# Nanobody variants against a bacterial VOC domain-containing protein

The target was a bacterial VOC domain-containing protein.

Target sequence: MAGVTGIGGVFFKSEDPIALRNWYKEKLGIDSDEYGKVFLWNSVKQPGIGRTIWAPFKEETTYFEPSQKQFMINFRVDDLVELAEELQLKGVEILAPILEESYGKFAHILDLEGNKIELWEPIGENILDLANEETS

Starting nanobody, numbered sequentially along the chain: QLQLVESGGGLVQAGGSMRLSCAASGTGTIEVMGWHRQAPGKQRELVARIIDGGTAYDDSVKGRFTISRDNTKNTVYLQMNSLKVEDTAVYYCAALVPHPERLSALLPYWGQGTQVTVSS

Structure prediction before any mutation:
Amino acid sequence: MAGVTGIGGVFFKSEDPIALRNWYKEKLGIDSDEYGKVFLWNSVKQPGIGRTIWAPFKEETTYFEPSQKQFMINFRVDDLVELAEELQLKGVEILAPILEESYGKFAHILDLEGNKIELWEPIGENILDLANEETS
Amino acid sequence: QLQLVESGGGLVQAGGSMRLSCAASGTGTIEVMGWHRQAPGKQRELVARIIDGGTAYDDSVKGRFTISRDNTKNTVYLQMNSLKVEDTAVYYCAALVPHPERLSALLPYWGQGTQVTVSS
């Protein structure tokens, strides 16, 4: 059954991403680079290492369009093609054809309030997965 | 564009030791570095990885192999001790780097591989 398996990213617009990242480094110890900061976690329900990226984007980014909101959430999913089919049956428009790349599949929807949501199925991240990995 | 260059492979007797090195060059934060190996007739498998200084190993090499990273040189090492004939394989350095526009995604990069042959 296709579904969301976690939050893959919290993306938000910033007037000055460099200054903001320096503030977060200074005040909260979040040491990021031009691509943001990756937080690692273990899921009790899925093998392997999960990741959630925190990233400020320049105000001029078009990545959040057509949403006019200052943020976009990325949800990690296990089977994007199946999930997209289920969403369409439930009346949710997929904003553009699913982007299928060697590193992942991506789709975008708008939620009830017009927030843009990125749905992301990772591909090739099994390099992180050891067959005998302990998950505690 | 990230480039990975391995060195240190060769022939060694069973019970011996060998150290592999992998130098990374390019831009971007490297999230994961690790070593895979591919023995004749087998699929490539992860044997060790290092993420933010935390290490993990396949059970077949625990206690014998040690992965370490020198962030000042952007280099990862695999120290292989108590080598067995079964460790014979091509060893590949691997890295994952965030995609610059799809930041949740990681791009895999591979070295050319270095042969390790353990003789009895």

All structures and effects on binding described here were predicted by computer, not measured in a laboratory.

## Candidate 1: V32I/P100L

Two binder residues changed together: Val32 in CDR1, which lay against target Leu128, and Pro100 in CDR3, which touched target Tyr35. Predicted affinity decreased, and the starting design remained the parent. The variant could not be placed reliably. Extra bulk or a loop loosened by losing proline could have been responsible.

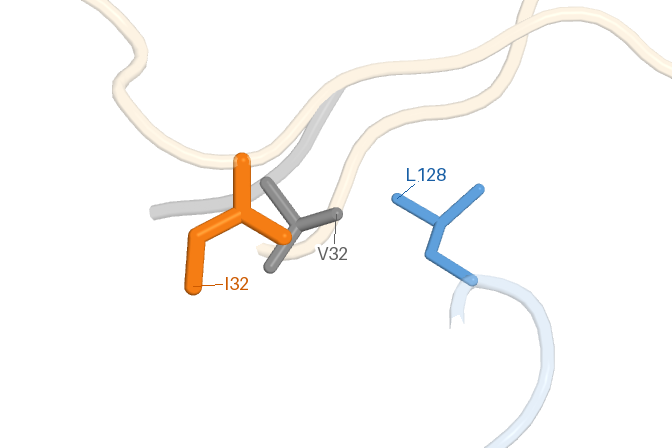
V32I beside target Leu128, with the old side chain gray, the new one orange and the target blue. In every panel, a dashed line is a polar contact in that particular model; a bond that most other predictions lack is treated as absent in the text.

## Candidate 2: T29R

Binder Thr29 in CDR1 hydrogen-bonded to target Asp33. Arginine was predicted to be beneficial, and this candidate became the parent. Arg29 formed a salt bridge with Asp33 and rested against target Tyr35, suggesting that this target loop suited a long, positive side chain.

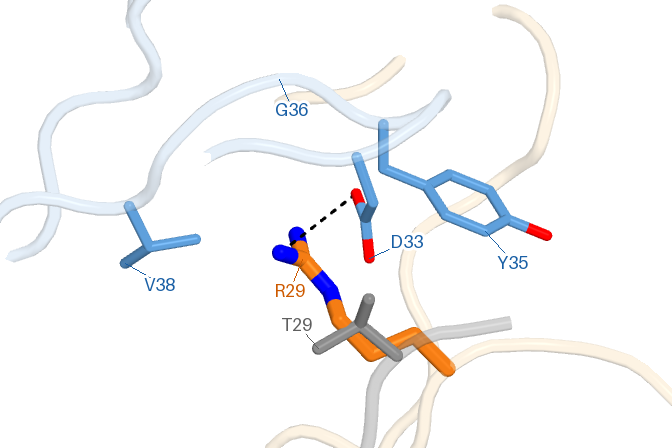
T29R with target Asp33, Tyr35, Gly36 and Val38.

## Candidate 3: Y57I

Isoleucine replaced binder Tyr57, a CDR2 residue that only grazed target Leu130. The candidate was far inferior by the score and had no dependable binding mode. So faint a contact did not explain the loss; the ring may have supported the nanobody's own structure.

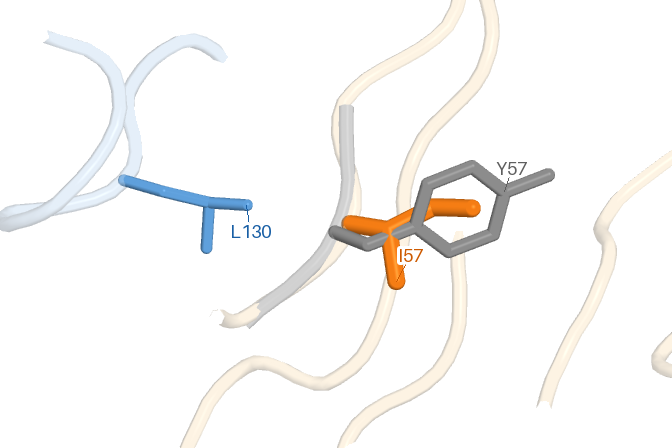
Y57I laid onto the parent's pose, near target Leu130.

## Candidate 4: S104W

Binder Ser104 in CDR3 hydrogen-bonded to the target's Asn74 and Gly8 backbone, touched its Trp120, and made a backbone hydrogen bond to its Arg51. With tryptophan, predicted affinity decreased sharply. No convincing complex emerged, probably because the large ring did not fit this enclosed site.

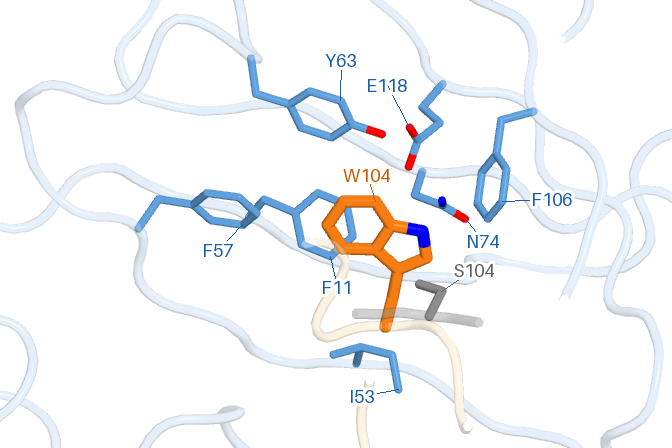
S104W among target Phe11, Ile53, Asn74 and Phe106.

## Candidate 5: H99N/S104T

Binder Ser104, beside target Asn74 and Trp120, became threonine, while asparagine replaced CDR3 His99, which packed against and hydrogen-bonded to target Tyr103. The pair was expected to hurt badly. The variant's placement was uncertain, and this candidate alone could not separate the two effects.

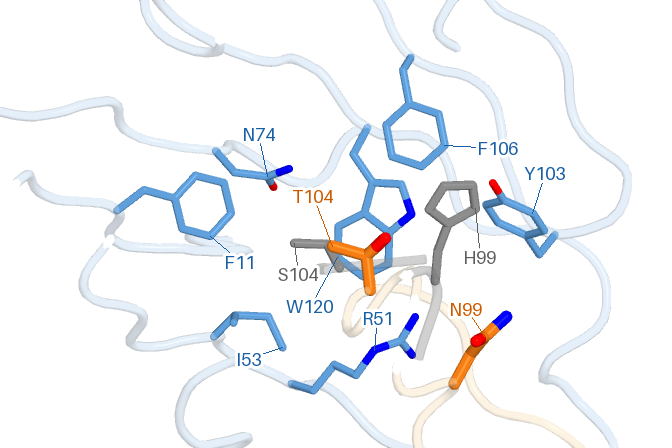
H99N/S104T with target Arg51, Asn74, Tyr103 and Trp120.

## Candidate 6: A105M

In CDR3, binder Ala105 sat against target Tyr103 and Phe106. Methionine was predicted to be deleterious. It gave no trustworthy pose, possibly because those aromatic rings left little room for a longer side chain.

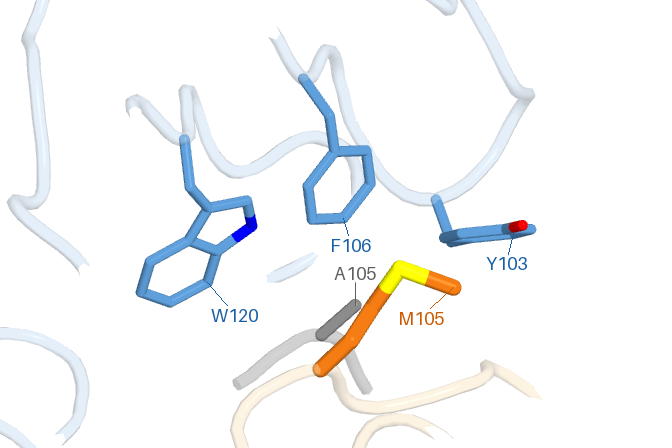
A105M laid onto the parent's pose, with target Tyr103, Phe106 and Trp120.

## Candidate 7: R29K

Lysine replaced binder Arg29, which paired with target Asp33 and leaned on target Tyr35. The modelled interface deteriorated. Lys29 kept the salt bridge but lost the tyrosine contact, so arginine's flat guanidinium group probably offered something beyond charge.

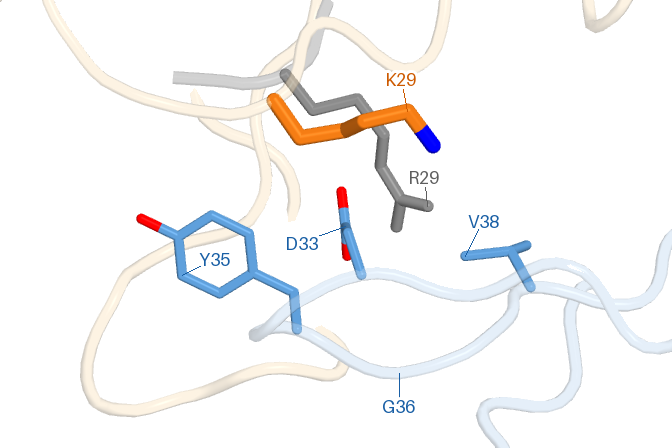
R29K near target Asp33 and Tyr35.

## Candidate 8: E31A

Binder Glu31 in CDR1 touched target Val38 and formed a salt bridge with target Arg51. Trimming it to alanine greatly decreased predicted affinity. No reliable complex was obtained, plausibly because a methyl group could supply neither the charge nor the reach.

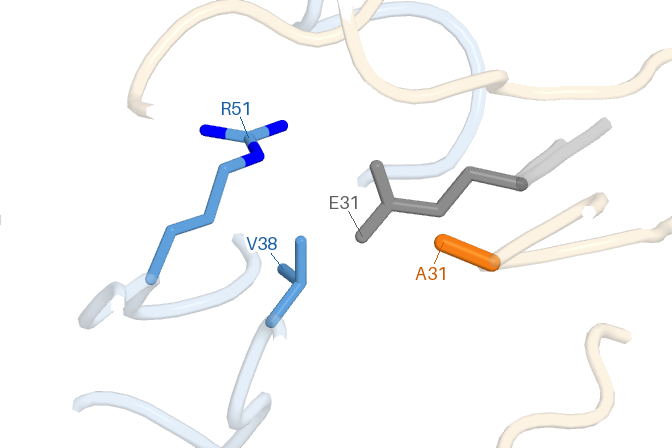
E31A with target Val38 and Arg51.

## Candidate 9: G54R

Binder Gly54 in CDR2 had no consistent contact with the target. With arginine, predicted affinity increased greatly, and the change joined T29R in the parent. Arg54 lay against target Leu40 and Ile49, while binder Arg49 gained a hydrogen bond to target Asn132 and binder Lys62 a salt bridge to target Glu133. Replacing a flexible glycine may also have steadied CDR2, so the new contacts were not necessarily the cause.

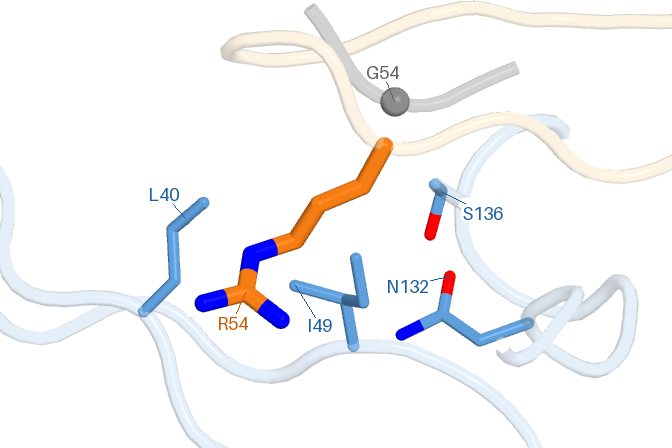
G54R with target Leu40, Ile49 and Asn132.

## Candidate 10: L106E

Glutamate replaced binder Leu106, which rested on target Arg51 and Glu125 from CDR3. The change was expected to hurt. Glu106 made a salt bridge with Arg51 and a hydrogen bond to target Asn126, but packing on target Ile127 was lost elsewhere. The cost of burying a charge near acidic Glu125 may have outweighed the new bonds.

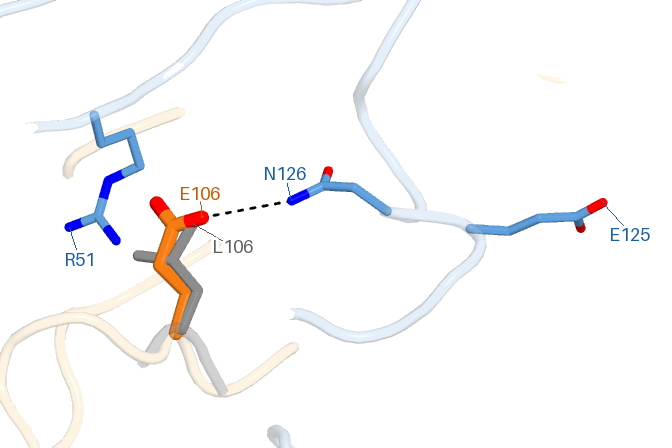
L106E with target Arg51, Glu125 and Asn126.

## Candidate 11: T55Y

Binder Thr55 in CDR2 shared a backbone-to-backbone hydrogen bond with target Glu133. Tyrosine was predicted to be neutral and was not kept. The bond persisted, as main-chain bonds often do, and added packing against Glu133 apparently contributed little.

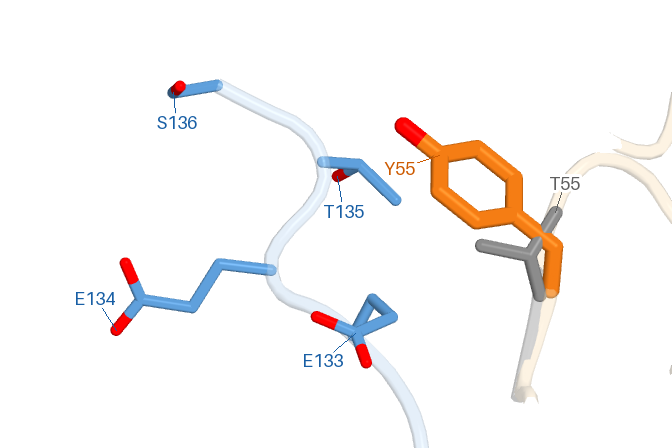
T55Y alongside target Glu133 through Ser136.

## Candidate 12: R54T

Threonine replaced binder Arg54, which touched target Leu40 and Ile49. Predicted affinity was essentially unchanged, and the parent kept arginine. Thr54 made no lasting target contact, and the salt bridge from binder Lys62 disappeared. The earlier gain therefore seemed to owe more to replacing glycine than to those interactions.

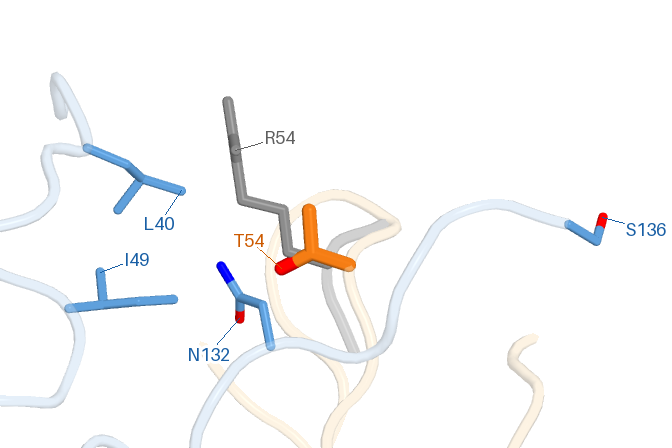
R54T near target Leu40, Ile49 and Asn132.

## Candidate 13: A56G/S104T

Binder Ala56 in CDR2 touched target Leu130, while binder Ser104 hydrogen-bonded to target Asn74 and Arg51 and met target Trp120. The double change was superior by the score and was carried forward.

Gly56 only brushed target Leu130 and Ala131. Thr104 lost the Asn74 hydrogen bond, kept its backbone bond to Arg51, and nestled against target Gly8, Ile53, Asn74 and Trp120. Its extra methyl group may have filled spare room, although neither change was tested alone. The result also cast suspicion on H99N in candidate 5, though that parent differed.

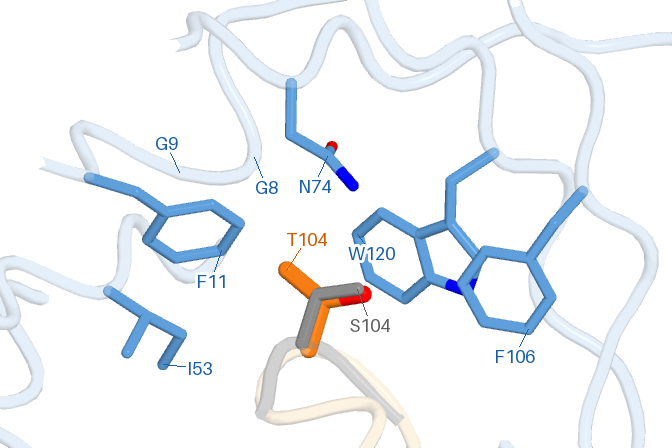
S104T among target Gly8, Ile53, Asn74 and Trp120.

## Candidate 14: L106N

Binder Leu106, still against target Arg51 and Glu125, became asparagine. Predicted affinity decreased. Asn106 hydrogen-bonded to Glu125 but gave up the packing. Together with L106E, this suggested that the site preferred nonpolar contact along the carbon stems of its charged residues.

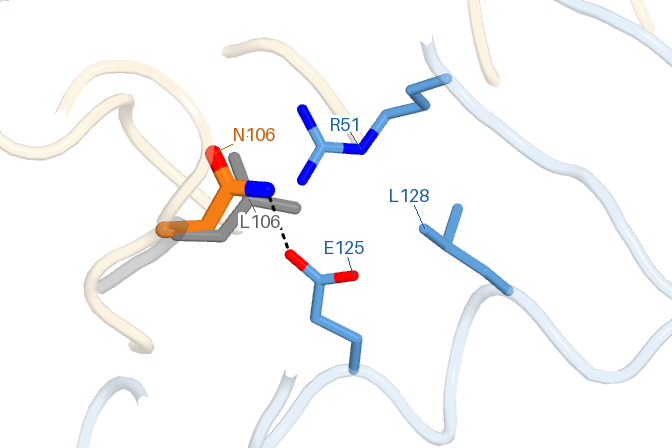
L106N with target Arg51, Glu125 and Leu128.

## Candidate 15: R29L/E31F

Hydrophobic residues replaced binder Arg29 and Glu31, the salt-bridge partners of target Asp33 and Arg51, respectively. The combination was predicted to be deleterious. Leu29 scarcely reached Asp33, while Phe31 contacted target Val38, Leu40, Arg51 and Leu128. Broader packing apparently did not repay the lost charge pairs, though each change's share was unresolved.

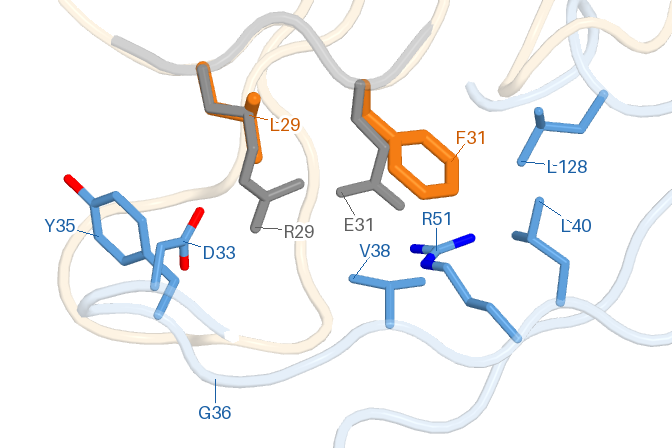
R29L/E31F with target Asp33, Val38, Leu40, Arg51 and Leu128.

## Candidate 16: R29T/R102H

Binder Arg29, on target Asp33 and Tyr35, returned to threonine, and histidine replaced CDR3 Arg102, which lay among target Tyr63, Tyr103 and Phe106. This candidate was inferior by the score. His102 hydrogen-bonded to Tyr63, kept the other rings and added target Leu99. Thr29 still touched Tyr35 but offered Asp33 only a hydrogen bond. The missing salt bridge could have explained the loss, leaving the effect of histidine unknown.

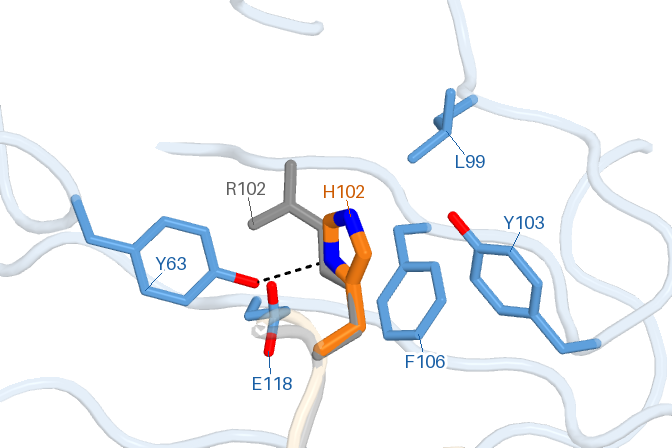
R102H with target Tyr63, Leu99, Tyr103 and Phe106.

## Candidate 17: R29Y

Tyrosine took the place of binder Arg29 next to target Asp33 and Tyr35. A large decrease in predicted affinity followed, with no well-defined binding mode. A rigid, neutral ring probably could not reproduce arginine's combination of charge pairing and packing.

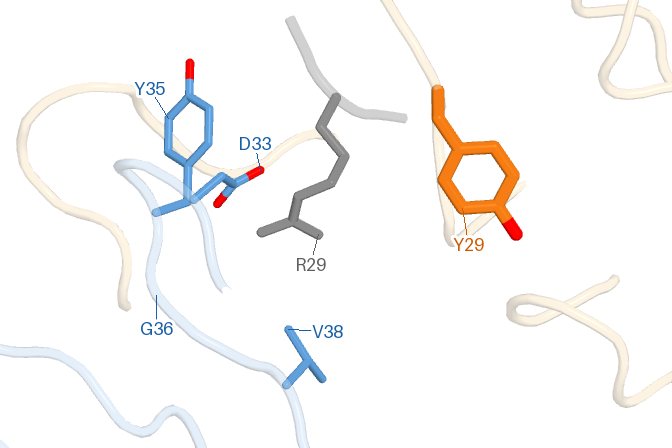
R29Y laid onto the parent's pose, near target Asp33 and Tyr35.

## Candidate 18: R29T/T104E

Threonine replaced binder Arg29, the partner of target Asp33, and glutamate replaced binder Thr104, which sat among target Gly8, Ile53, Asn74 and Trp120. The modelled interface deteriorated severely. Thr29 had no persistent contact. Glu104 kept the backbone bond to target Arg51 but came close to target Glu118. Charge repulsion may have compounded the loss of the Asp33 salt bridge, although T104E was not tested alone.

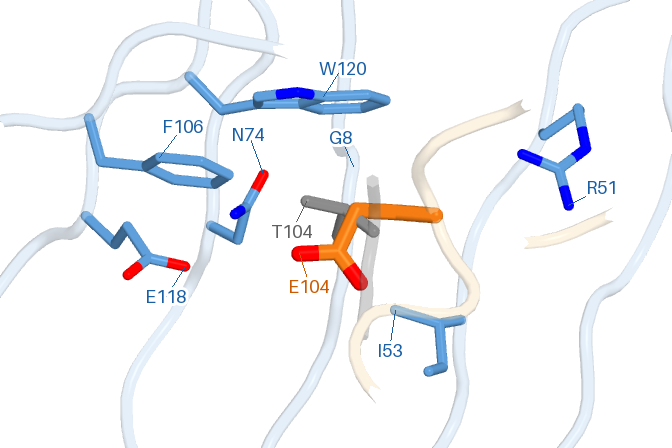
T104E with target Arg51, Ile53, Glu118 and Trp120.

## The final design and what the predictions favored

Candidate 13, carrying T29R/G54R/A56G/S104T, was the best overall. It was far superior to the start by the score, and its interface was predicted with confidence.

Final sequence: QLQLVESGGGLVQAGGSMRLSCAASGTGRIEVMGWHRQAPGKQRELVARIIDGRTGYDDSVKGRFTISRDNTKNTVYLQMNSLKVEDTAVYYCAALVPHPERLTALLPYWGQGTQVTVSS

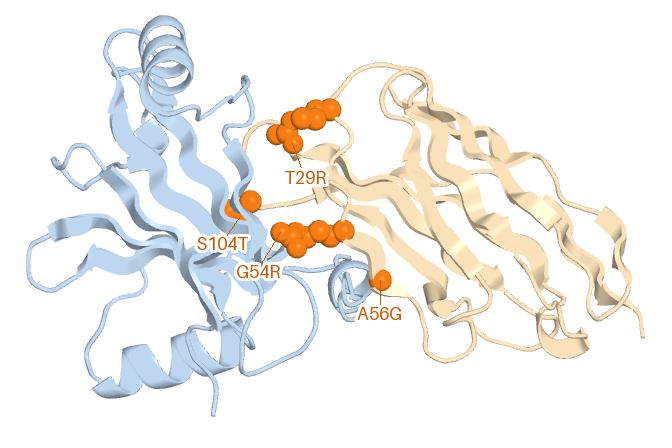
The final complex, with the target pale blue, the binder pale orange and side chains that differ from the start as orange spheres.

In CDR3, the predictions favored compact residues at binder positions 104 and 105: threonine or serine at the first and alanine at the second. Leucine suited position 106 better than either polar replacement. Around them, binder His99, Arg102 and Leu107 covered target Tyr103, and binder Leu103 met target Tyr35 and Phe57, though none of these was varied alone.

In CDR1, the predictions favored complementary charges, with binder Arg29 on target Asp33 and Tyr35, and binder Glu31 on target Arg51. In CDR2, they favored arginine or threonine over glycine at position 54, and tyrosine over isoleucine at 57. Position 55 held target Glu133 through its backbone and tolerated a larger side chain. Binder Leu46 and Arg49, never varied, engaged target Ile127 and Leu130.

The predictions argued against bulk at 104 or 105, against giving up either CDR1 salt bridge, and probably against an acidic side chain near target Glu118. At position 106, a new hydrogen bond or salt bridge did not make up for the loss of leucine.